User: Which surface of this target does the binder cover? The target is a carboxymuconolactone decarboxylase-like domain-containing protein, perhaps one domain of it, and the binder is a minibinder of 84 residues.
Target sequence: MESLKEISPDFARYLIEFPFGDIYARPGLDLRQREIATIAALTALGNARPQLEVHIAAGLNVGLSQQEIIEIVMQMAVYAGFPAAINGLNAAKTVFDRHPTS
Starting binder sequence: SSNMPFNSPEFRAVLREVADSFEDFIEGLDESGFDAEKAPELMDEFLEQLDEIAEKYGLSKEQKDFLVIIFMDGLFFILALLQQ

The two are predicted to dock like this:
Amino acid sequence: MESLKEISPDFARYLIEFPFGDIYARPGLDLRQREIATIAALTALGNARPQLEVHIAAGLNVGLSQQEIIEIVMQMAVYAGFPAAINGLNAAKTVFDRHPTS
Amino acid sequence: SSNMPFNSPEFRAVLREVADSFEDFIEGLDESGFDAEKAPELMDEFLEQLDEIAEKYGLSKEQKDFLVIIFMDGLFFILALLQQ
């Protein structure tokens, strides 16, 4: 297997340039709307909880409320089943516990 | 100007500098052998570079929010590398 030195720097650049430079930068959706779609997709996939937690926190940062995030995650029970939605709700609770509102 | 649409050539230059800074951070971790004790120092350097980029281009709040999302997503990638 090739050295991580040869692979990791290139992949790190790709993680910024394609998802953000090429996709998120497109007009038509604002950052709130981008995070809604991303939280929904990661909840439905169900295999990327650290990324889901990151994007729930990013969603709060760009103005999504905790209630809005709960609604997004609950909606995925319709399309990805209740286990994925429950796991998504647990991820959201973990993030909310770290970011209490006053 | 704070009127740099996310798909503008000017904001693309911002993203290239962010990507350069993130690549430097990953290379620093790799050179340390992915030493978890070095990660906080390297992460502070990455955050400082992001702040410098934001000041250099006079980024608006919305543009800074864009960078915060990138930083948070990059933090996950870093954590994944450290678990190896």

Advisor: It covers a mostly helical surface with a greasy middle, including the target's L4, P9, A12, L15, I16, F20 and L31, edged by polar and charged residues such as R13, D22, Q51 and H55. On the binder, helix 1 sets V18, A19 and F22 against I16, while D20 and E23 pair with R13, and R12 with D22. Helix 3 brings F66, I69 and I70 to F20, F76 to P50 and Q51, and F77 to L15. Loop residues F6 and F34 reach A25 and L4. Structures and binding effects alike come from a structure prediction model's scoring of the interface, not from experiments.

User: Take that starting design as the current lead. What do four mutations do together: F to D at position 22, F to Y at 66, D to S at 73 and F to L at 76?

Advisor: The modelled interaction gets weaker, so the lead stays. In the lead, F22 touches the target's A12 and I16, F66 sits among F20, Y24, A25 and L31, D73 hydrogen-bonds to H55, and F76 covers P50 and Q51. The new side chains can't be placed reliably, so no single culprit emerges. A charged D22 facing nonpolar A12 and I16 is probably a poor match.

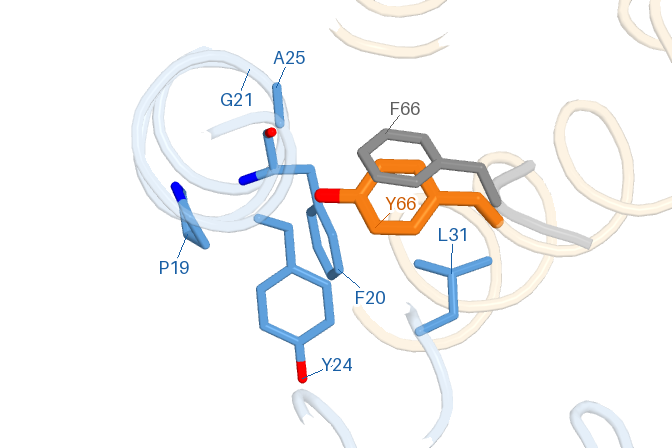
F to Y at position 66, laid onto the earlier design's pose, with the old side chain gray, the new one orange, and the target's F20, Y24, A25 and L31 among the residues in blue. Throughout, dashed lines are the polar contacts of just the one model drawn; the text counts only contacts that most of the models share.

User: And D to K at position 30, F to N at 76 and F to D at 77?

Advisor: This variant brings a predicted loss and is set aside. D30, late in helix 1, hydrogen-bonds to the backbone of the target's K5; K30 only grazes P9. On helix 3, N76 keeps faint contact with P50 and V54, and D77 trades F77's contacts with F11, A12 and L15 for a hydrogen bond to Q51. The whole pose also shifts, and F66 loses Y24. Putting a charge where F77 met nonpolar residues may contribute.

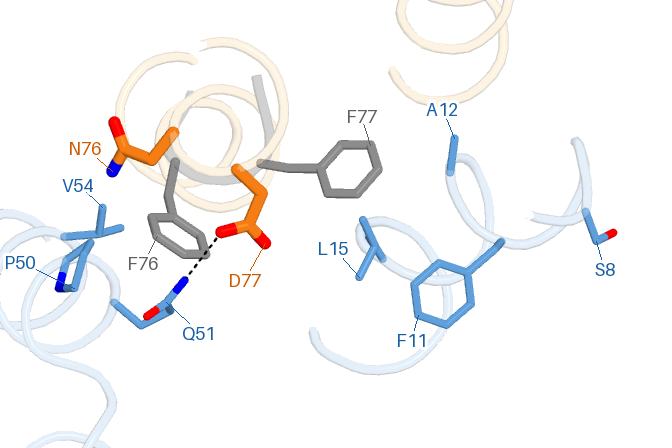
F to D at position 77 and F to N at position 76, near the target's F11, A12, L15, P50, Q51 and V54.

User: What about L to A at position 15, F to Y at 22, F to L at 66 and F to Y at 76?

Advisor: A large predicted loss, and the lead is unchanged. L15, on helix 1, lightly touches the target's I16, F20 and G21, and the other three are the aromatic contacts described above. None of the replacements is placed with confidence, so the contacts can't say which one hurts.

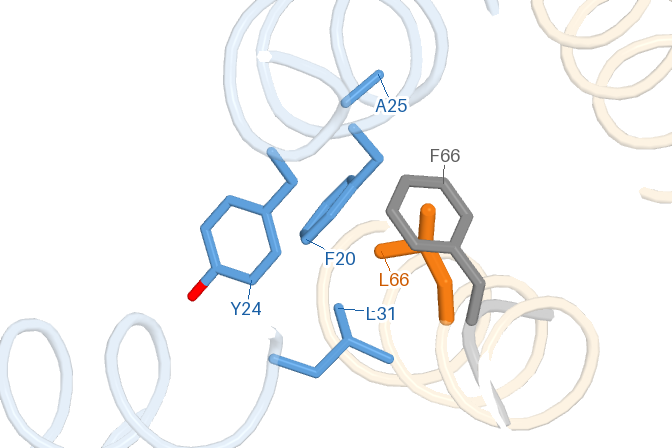
F to L at position 66, beside the target's F20, Y24, A25 and L31.

User: Next, F to L at position 6 and M to L at 72?

Advisor: The modelled interaction weakens, and neither mutation is kept. F6 lies in the loop before helix 1, against the target's A25 and L31; M72, on helix 3, meets A57 and A58. Both swaps stay nonpolar, but L6 lacks the aromatic ring. With no reliable pose, the cause stays open.

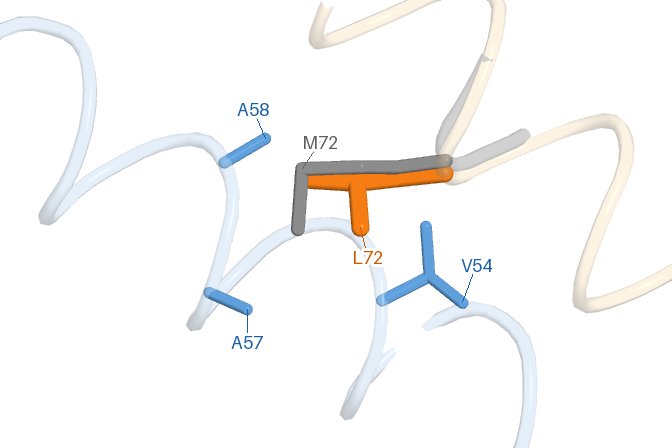
M to L at position 72, facing the target's V54, A57 and A58.

User: A to M at position 19, F to L at 34, F to M at 76 and L to N at 81?

Advisor: Predicted binding drops a great deal, so the lead holds. A19 is a small residue on helix 1 against the target's R13 and I16, F34 is a loop residue on L4, F76 covers P50 and Q51, and L81 just reaches S8. The new contacts are too uncertain to read. M19 is much bulkier than alanine, which may be a problem.

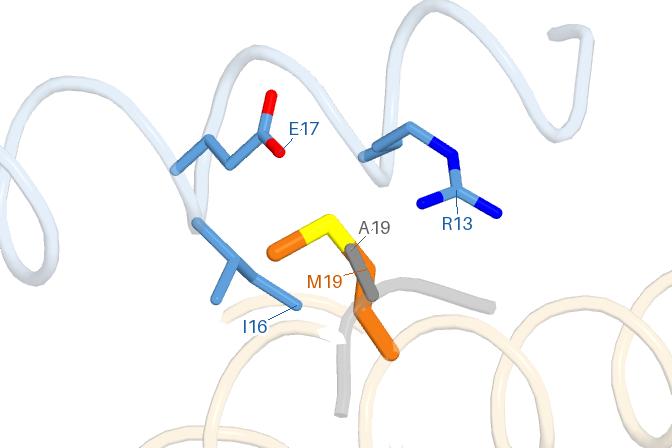
A to M at position 19, next to the target's R13, I16 and E17.

User: N to S at position 7, L to I at 15, F to L at 66 and I to A at 70?

Advisor: Here the modelled interaction gets stronger, and all four mutations enter the current lead. S7 forms a backbone-to-backbone hydrogen bond with the target's A25. I15 makes firmer contact with I16, F20 and G21 and adds E17. L66 keeps F20, Y24 and L31 but gives up A25, while A70 keeps F20 and gives up I16. Nearby, R12 gains a salt bridge with E17. The credit is shared, though L66 also appeared in a variant that lost, so its neighbors evidently matter.

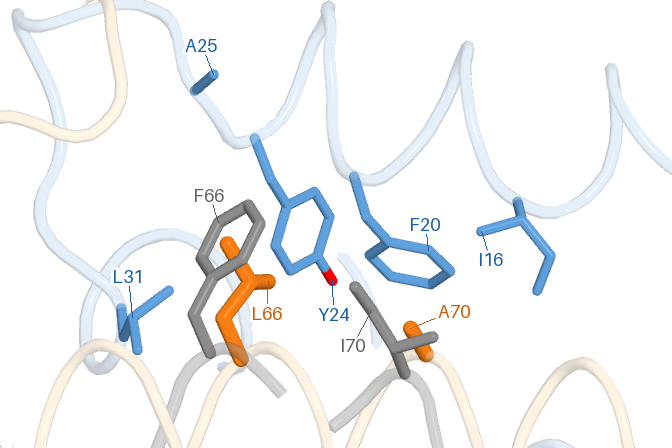
F to L at position 66 and I to A at position 70, around the target's I16, F20, Y24, A25 and L31.

User: On that lead, R to K at position 12, E to I at 27 and F to W at 77?

Advisor: A predicted loss; the lead stays. R12 pairs with both E17 and D22 of the target, whereas K12 keeps D22 and a hydrogen bond to the backbone of G21 but loses E17. I27 can't maintain E27's salt bridge with K5, and W77 holds L15 but not F11. Losing two charge pairings is a plausible reason.

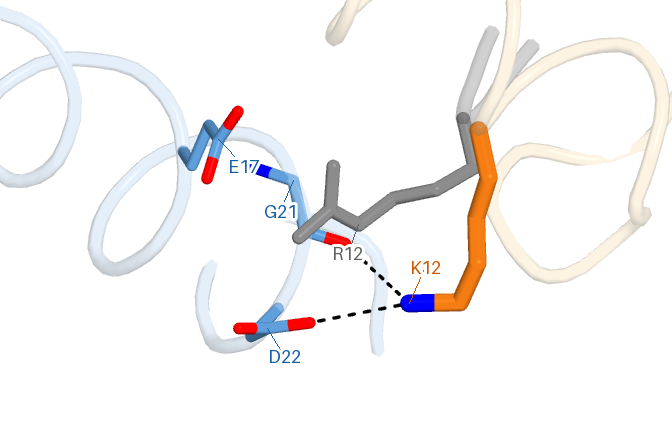
R to K at position 12, near the target's E17, G21 and D22.

User: R to S at position 16, D to K at 30 and F to S at 76?

Advisor: The modelled interaction strengthens, and all three are carried forward. R16 only brushed the target's R13 and E17, while S16 hydrogen-bonds to E17. K30 lightly touches K5, I7 and P9, where D30 had barely reached S3. S76 still contacts P50, Q51 and V54 and adds a hydrogen bond to Q51. A small polar side chain seems to suit that last spot, though the three changes aren't separated.

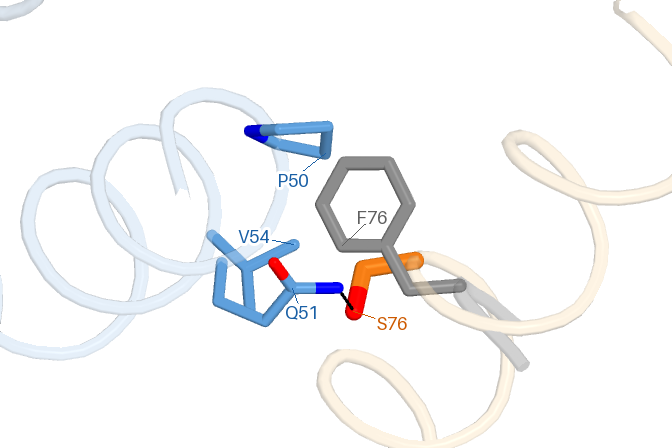
F to S at position 76, beside the target's P50, Q51 and V54.

User: A to Y at position 19 and E to K at 27?

Advisor: Predicted binding falls sharply, and the lead is kept. Y19 actually gains contacts, touching the target's A12, R13 and I16 and hydrogen-bonding to the backbone of P9, but it leaves E17. K27 loses E27's contact with P9. The pose shifts, and R12 and I15 both lose touch with E17. The much larger tyrosine may be crowding this part of helix 1.

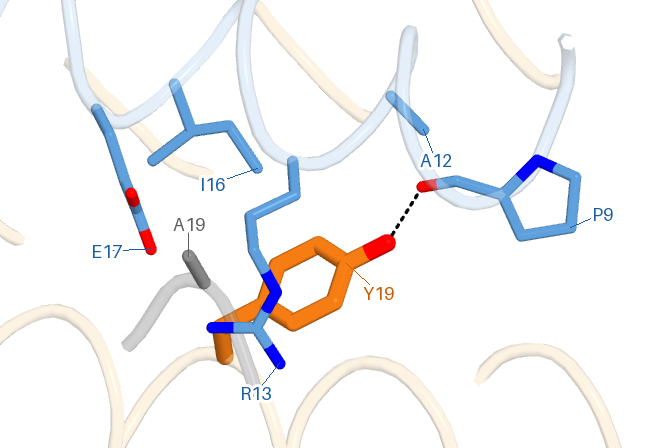
A to Y at position 19, among the target's P9, A12, R13, I16 and E17.

User: A to I at position 19, M to K at 72 and F to M at 77?

Advisor: Another steep predicted drop, so nothing is adopted. I19 touches the same target residues as A19: R13, I16 and E17. Yet I15 loses I16, E17 and F20. K72 swaps A57 for V54, and M77 keeps L15 and gains Q51 but leaves I7 and F11. Extra bulk at 19 is again a possible cause, not an isolated one.

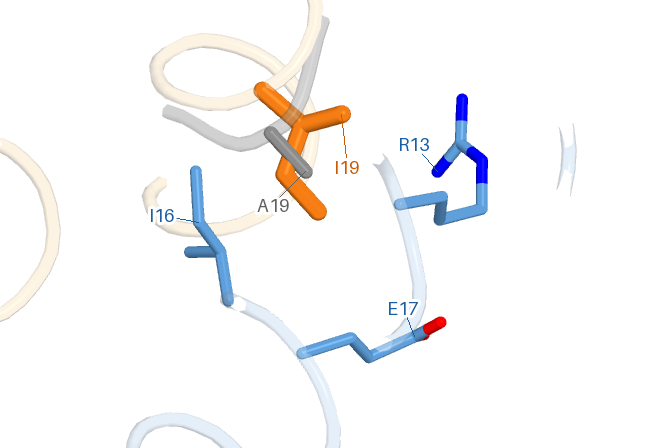
A to I at position 19, against the target's R13, I16 and E17.

User: A to Q at position 19, E to V at 27 and L to Y at 66?

Advisor: The interaction is predicted to be far weaker, and the lead stands. The lead has A19 on the target's R13, I16 and E17, E27 on P9, and L66 on F20, Y24 and L31. The replacements have no trustworthy placement, so the contacts don't explain the drop.

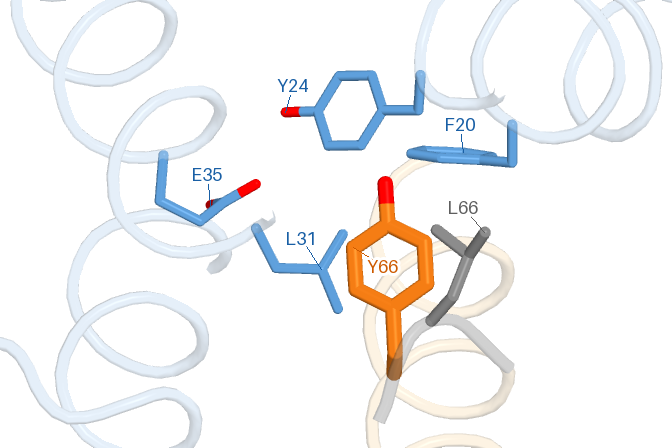
L to Y at position 66, laid onto the earlier design's pose, with the target's F20, Y24, L31 and E35.

User: F to Q at position 34 and A to Q at 80?

Advisor: This variant is a predicted gain and becomes the current lead. F34 rested on the target's K5; Q34 hydrogen-bonds to the backbone of M1 and L4 and also touches L4. A80, late in helix 3, had no steady contact, while Q80 hydrogen-bonds to Q51. L29, K30 and I78 now reach L4 too. Polar side chains fit these hydrogen-bonding spots, but the pair isn't tested apart.

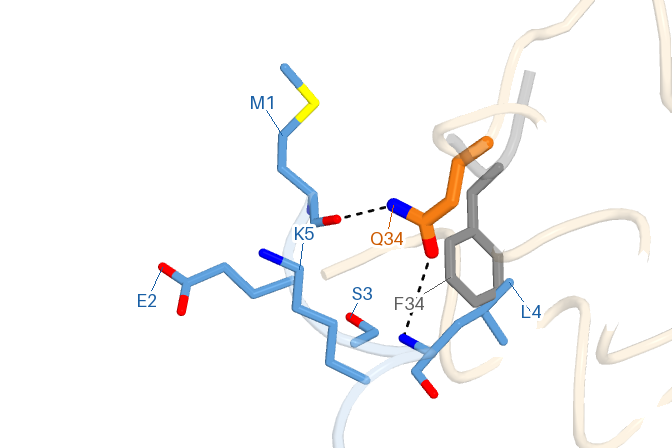
F to Q at position 34, near the target's M1, E2, S3, L4 and K5.

User: F to E at position 6, I to V at 26 and L to F at 66?

Advisor: The modelled interaction weakens, so the lead remains. E6 barely meets the target's A25 and loses L31, V26 still touches A12, and F66 regains A25 while keeping F20, Y24 and L31. The likeliest weak point is a charged E6 in place of an aromatic ring beside nonpolar residues.

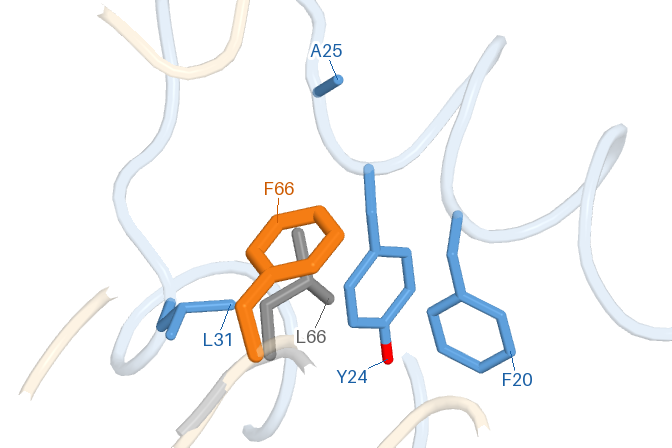
L to F at position 66, around the target's F20, Y24, A25 and L31.

User: D to V at position 73, S to F at 76, F to D at 77 and L to A at 82?

Advisor: A large predicted loss; none is kept. V73 still touches the target's F20 and H55 but can't hydrogen-bond to H55 as D73 did. F76 likewise gives up S76's hydrogen bond to Q51. D77 bonds to Q51 but leaves L15, and A82 keeps L4, with a backbone hydrogen bond to S3. Losing polar partners at 73 and 76 may matter, though four changes are mixed.

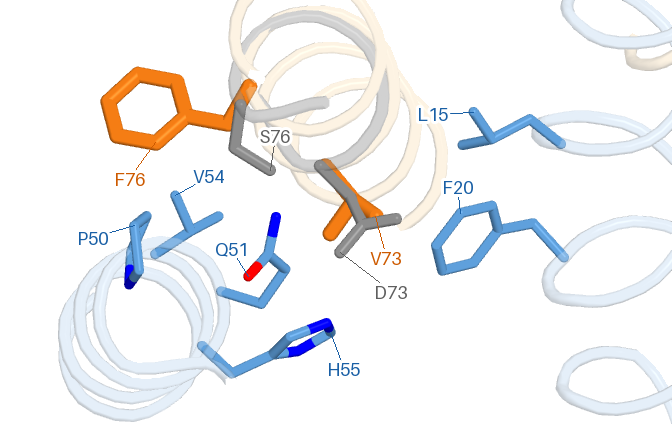
D to V at position 73 and S to F at position 76, near the target's L15, F20, P50, Q51, V54 and H55.

User: D to E at position 24 and Q to G at 34?

Advisor: Predicted binding stays about level, and the lead is retained. Position 24 has no steady target contact with either acid. G34, without a side chain, loses Q34's hydrogen bonds and only skims M1 and L4, and L29 leaves L4. The contacts suggest a cost that the prediction doesn't show.

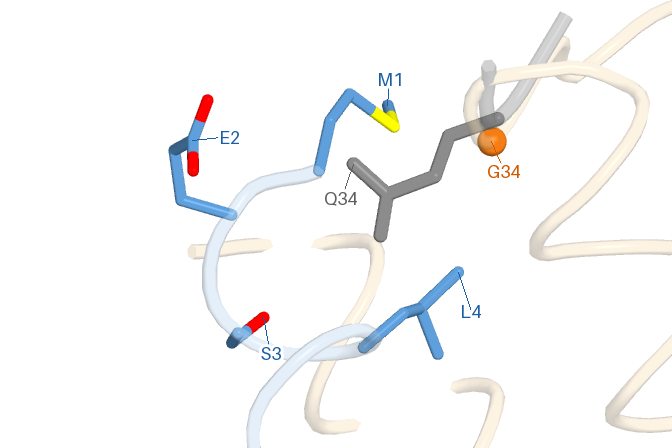
Q to G at position 34, by the target's M1, E2, S3 and L4.

User: F to L at position 6 and L to M at 82?

Advisor: The variant is predicted to bind less well, so the lead is unchanged. L6 keeps the target's A25 but loses L31, and M82 stays on L4. Elsewhere, I15 loses F20 and Q34 loses its bond to the backbone of M1. Leucine's smaller, non-aromatic side chain may fill the space by L31 less well.

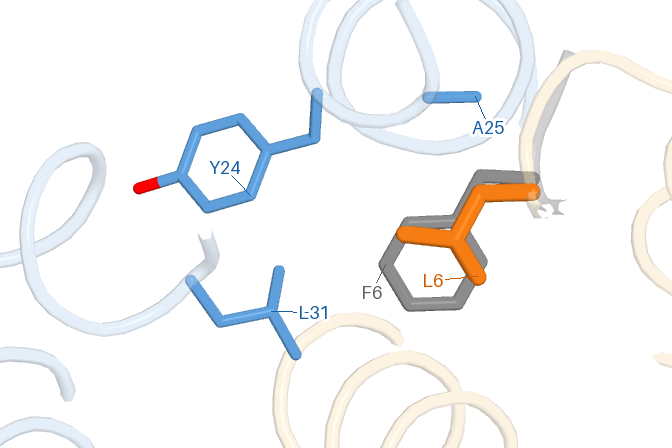
F to L at position 6, facing the target's Y24, A25 and L31.

User: P to E at position 40 and G to S at 74?

Advisor: No real change is predicted, and the lead stays as it is. Position 40, on helix 2, doesn't contact the target before or after. On helix 3, S74 touches I16 more firmly than G74 did, but Q34 loses its contact with L4. One added contact needn't mean stronger predicted binding.

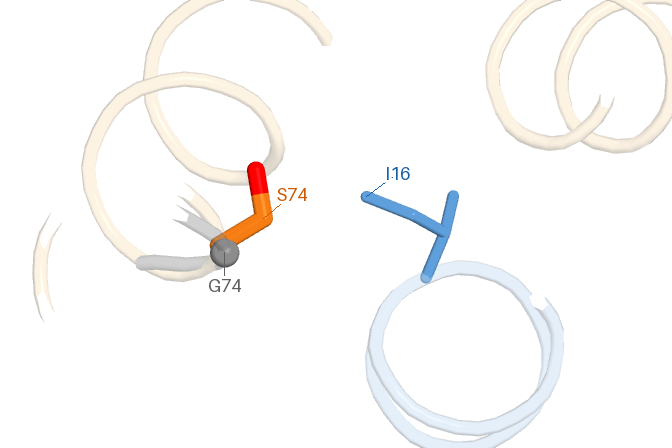
G to S at position 74, next to the target's I16.

User: F to L at position 6, S to D at 7, D to V at 73 and L to A at 82?

Advisor: The modelled interaction gets weaker, and the lead is kept. L6 again loses the target's L31. D7 touches P27 but drops the backbone bond to A25. V73 reaches L15, F20 and H55 without D73's hydrogen bond, and A82 only skims M1 where L82 held L4. Several contacts go at once, so blame can't be divided.

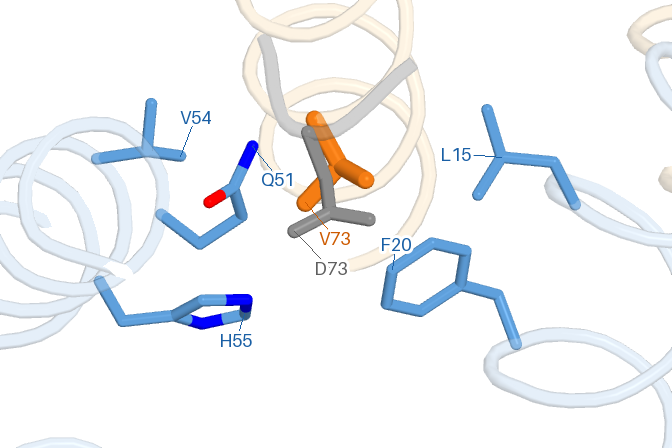
D to V at position 73, among the target's L15, F20, Q51, V54 and H55.

User: Which design is best overall?

Advisor: The one adopted with Q34 and Q80, which also carries S7, I15, S16, K30, L66, A70 and S76. Its predicted interaction is far stronger than the starting design's.
Best design sequence: SSNMPFSSPEFRAVISEVADSFEDFIEGLKESGQDAEKAPELMDEFLEQLDEIAEKYGLSKEQKDLLVIAFMDGLSFILQLLQQ

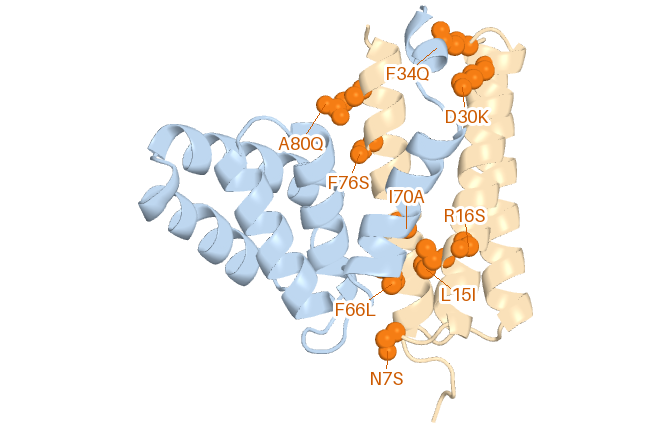
The whole complex, with the target pale blue, the binder pale orange, and side chains that differ from the start shown as orange spheres.

User: So what does this target want from a binder?

Advisor: The predictions favor a small alanine at binder position 19, against the target's R13, I16 and E17: M, Y, I and Q all came with large losses, though always alongside other mutations. They favor an aromatic F6 by A25 and L31, since L and E both accompany losses. R12 suits E17 and D22, and D73 suits H55; their replacements lose polar contacts in variants that weaken.

Near F20, I15, L66 and A70 work together, but L66 isn't a sure gain by itself. F77 is best left facing L15, as D, W and M all appear in losing variants. By Q51, S76 and Q80 offer suitable polar groups, while larger nonpolar residues at 76 fare worse in combination. Q34 came in with a gain, yet glycine there does about as well, so its bonds may not be essential.

What to avoid is bulk at 19, charge against the nonpolar patches, and judging a mutation by its number of contacts alone.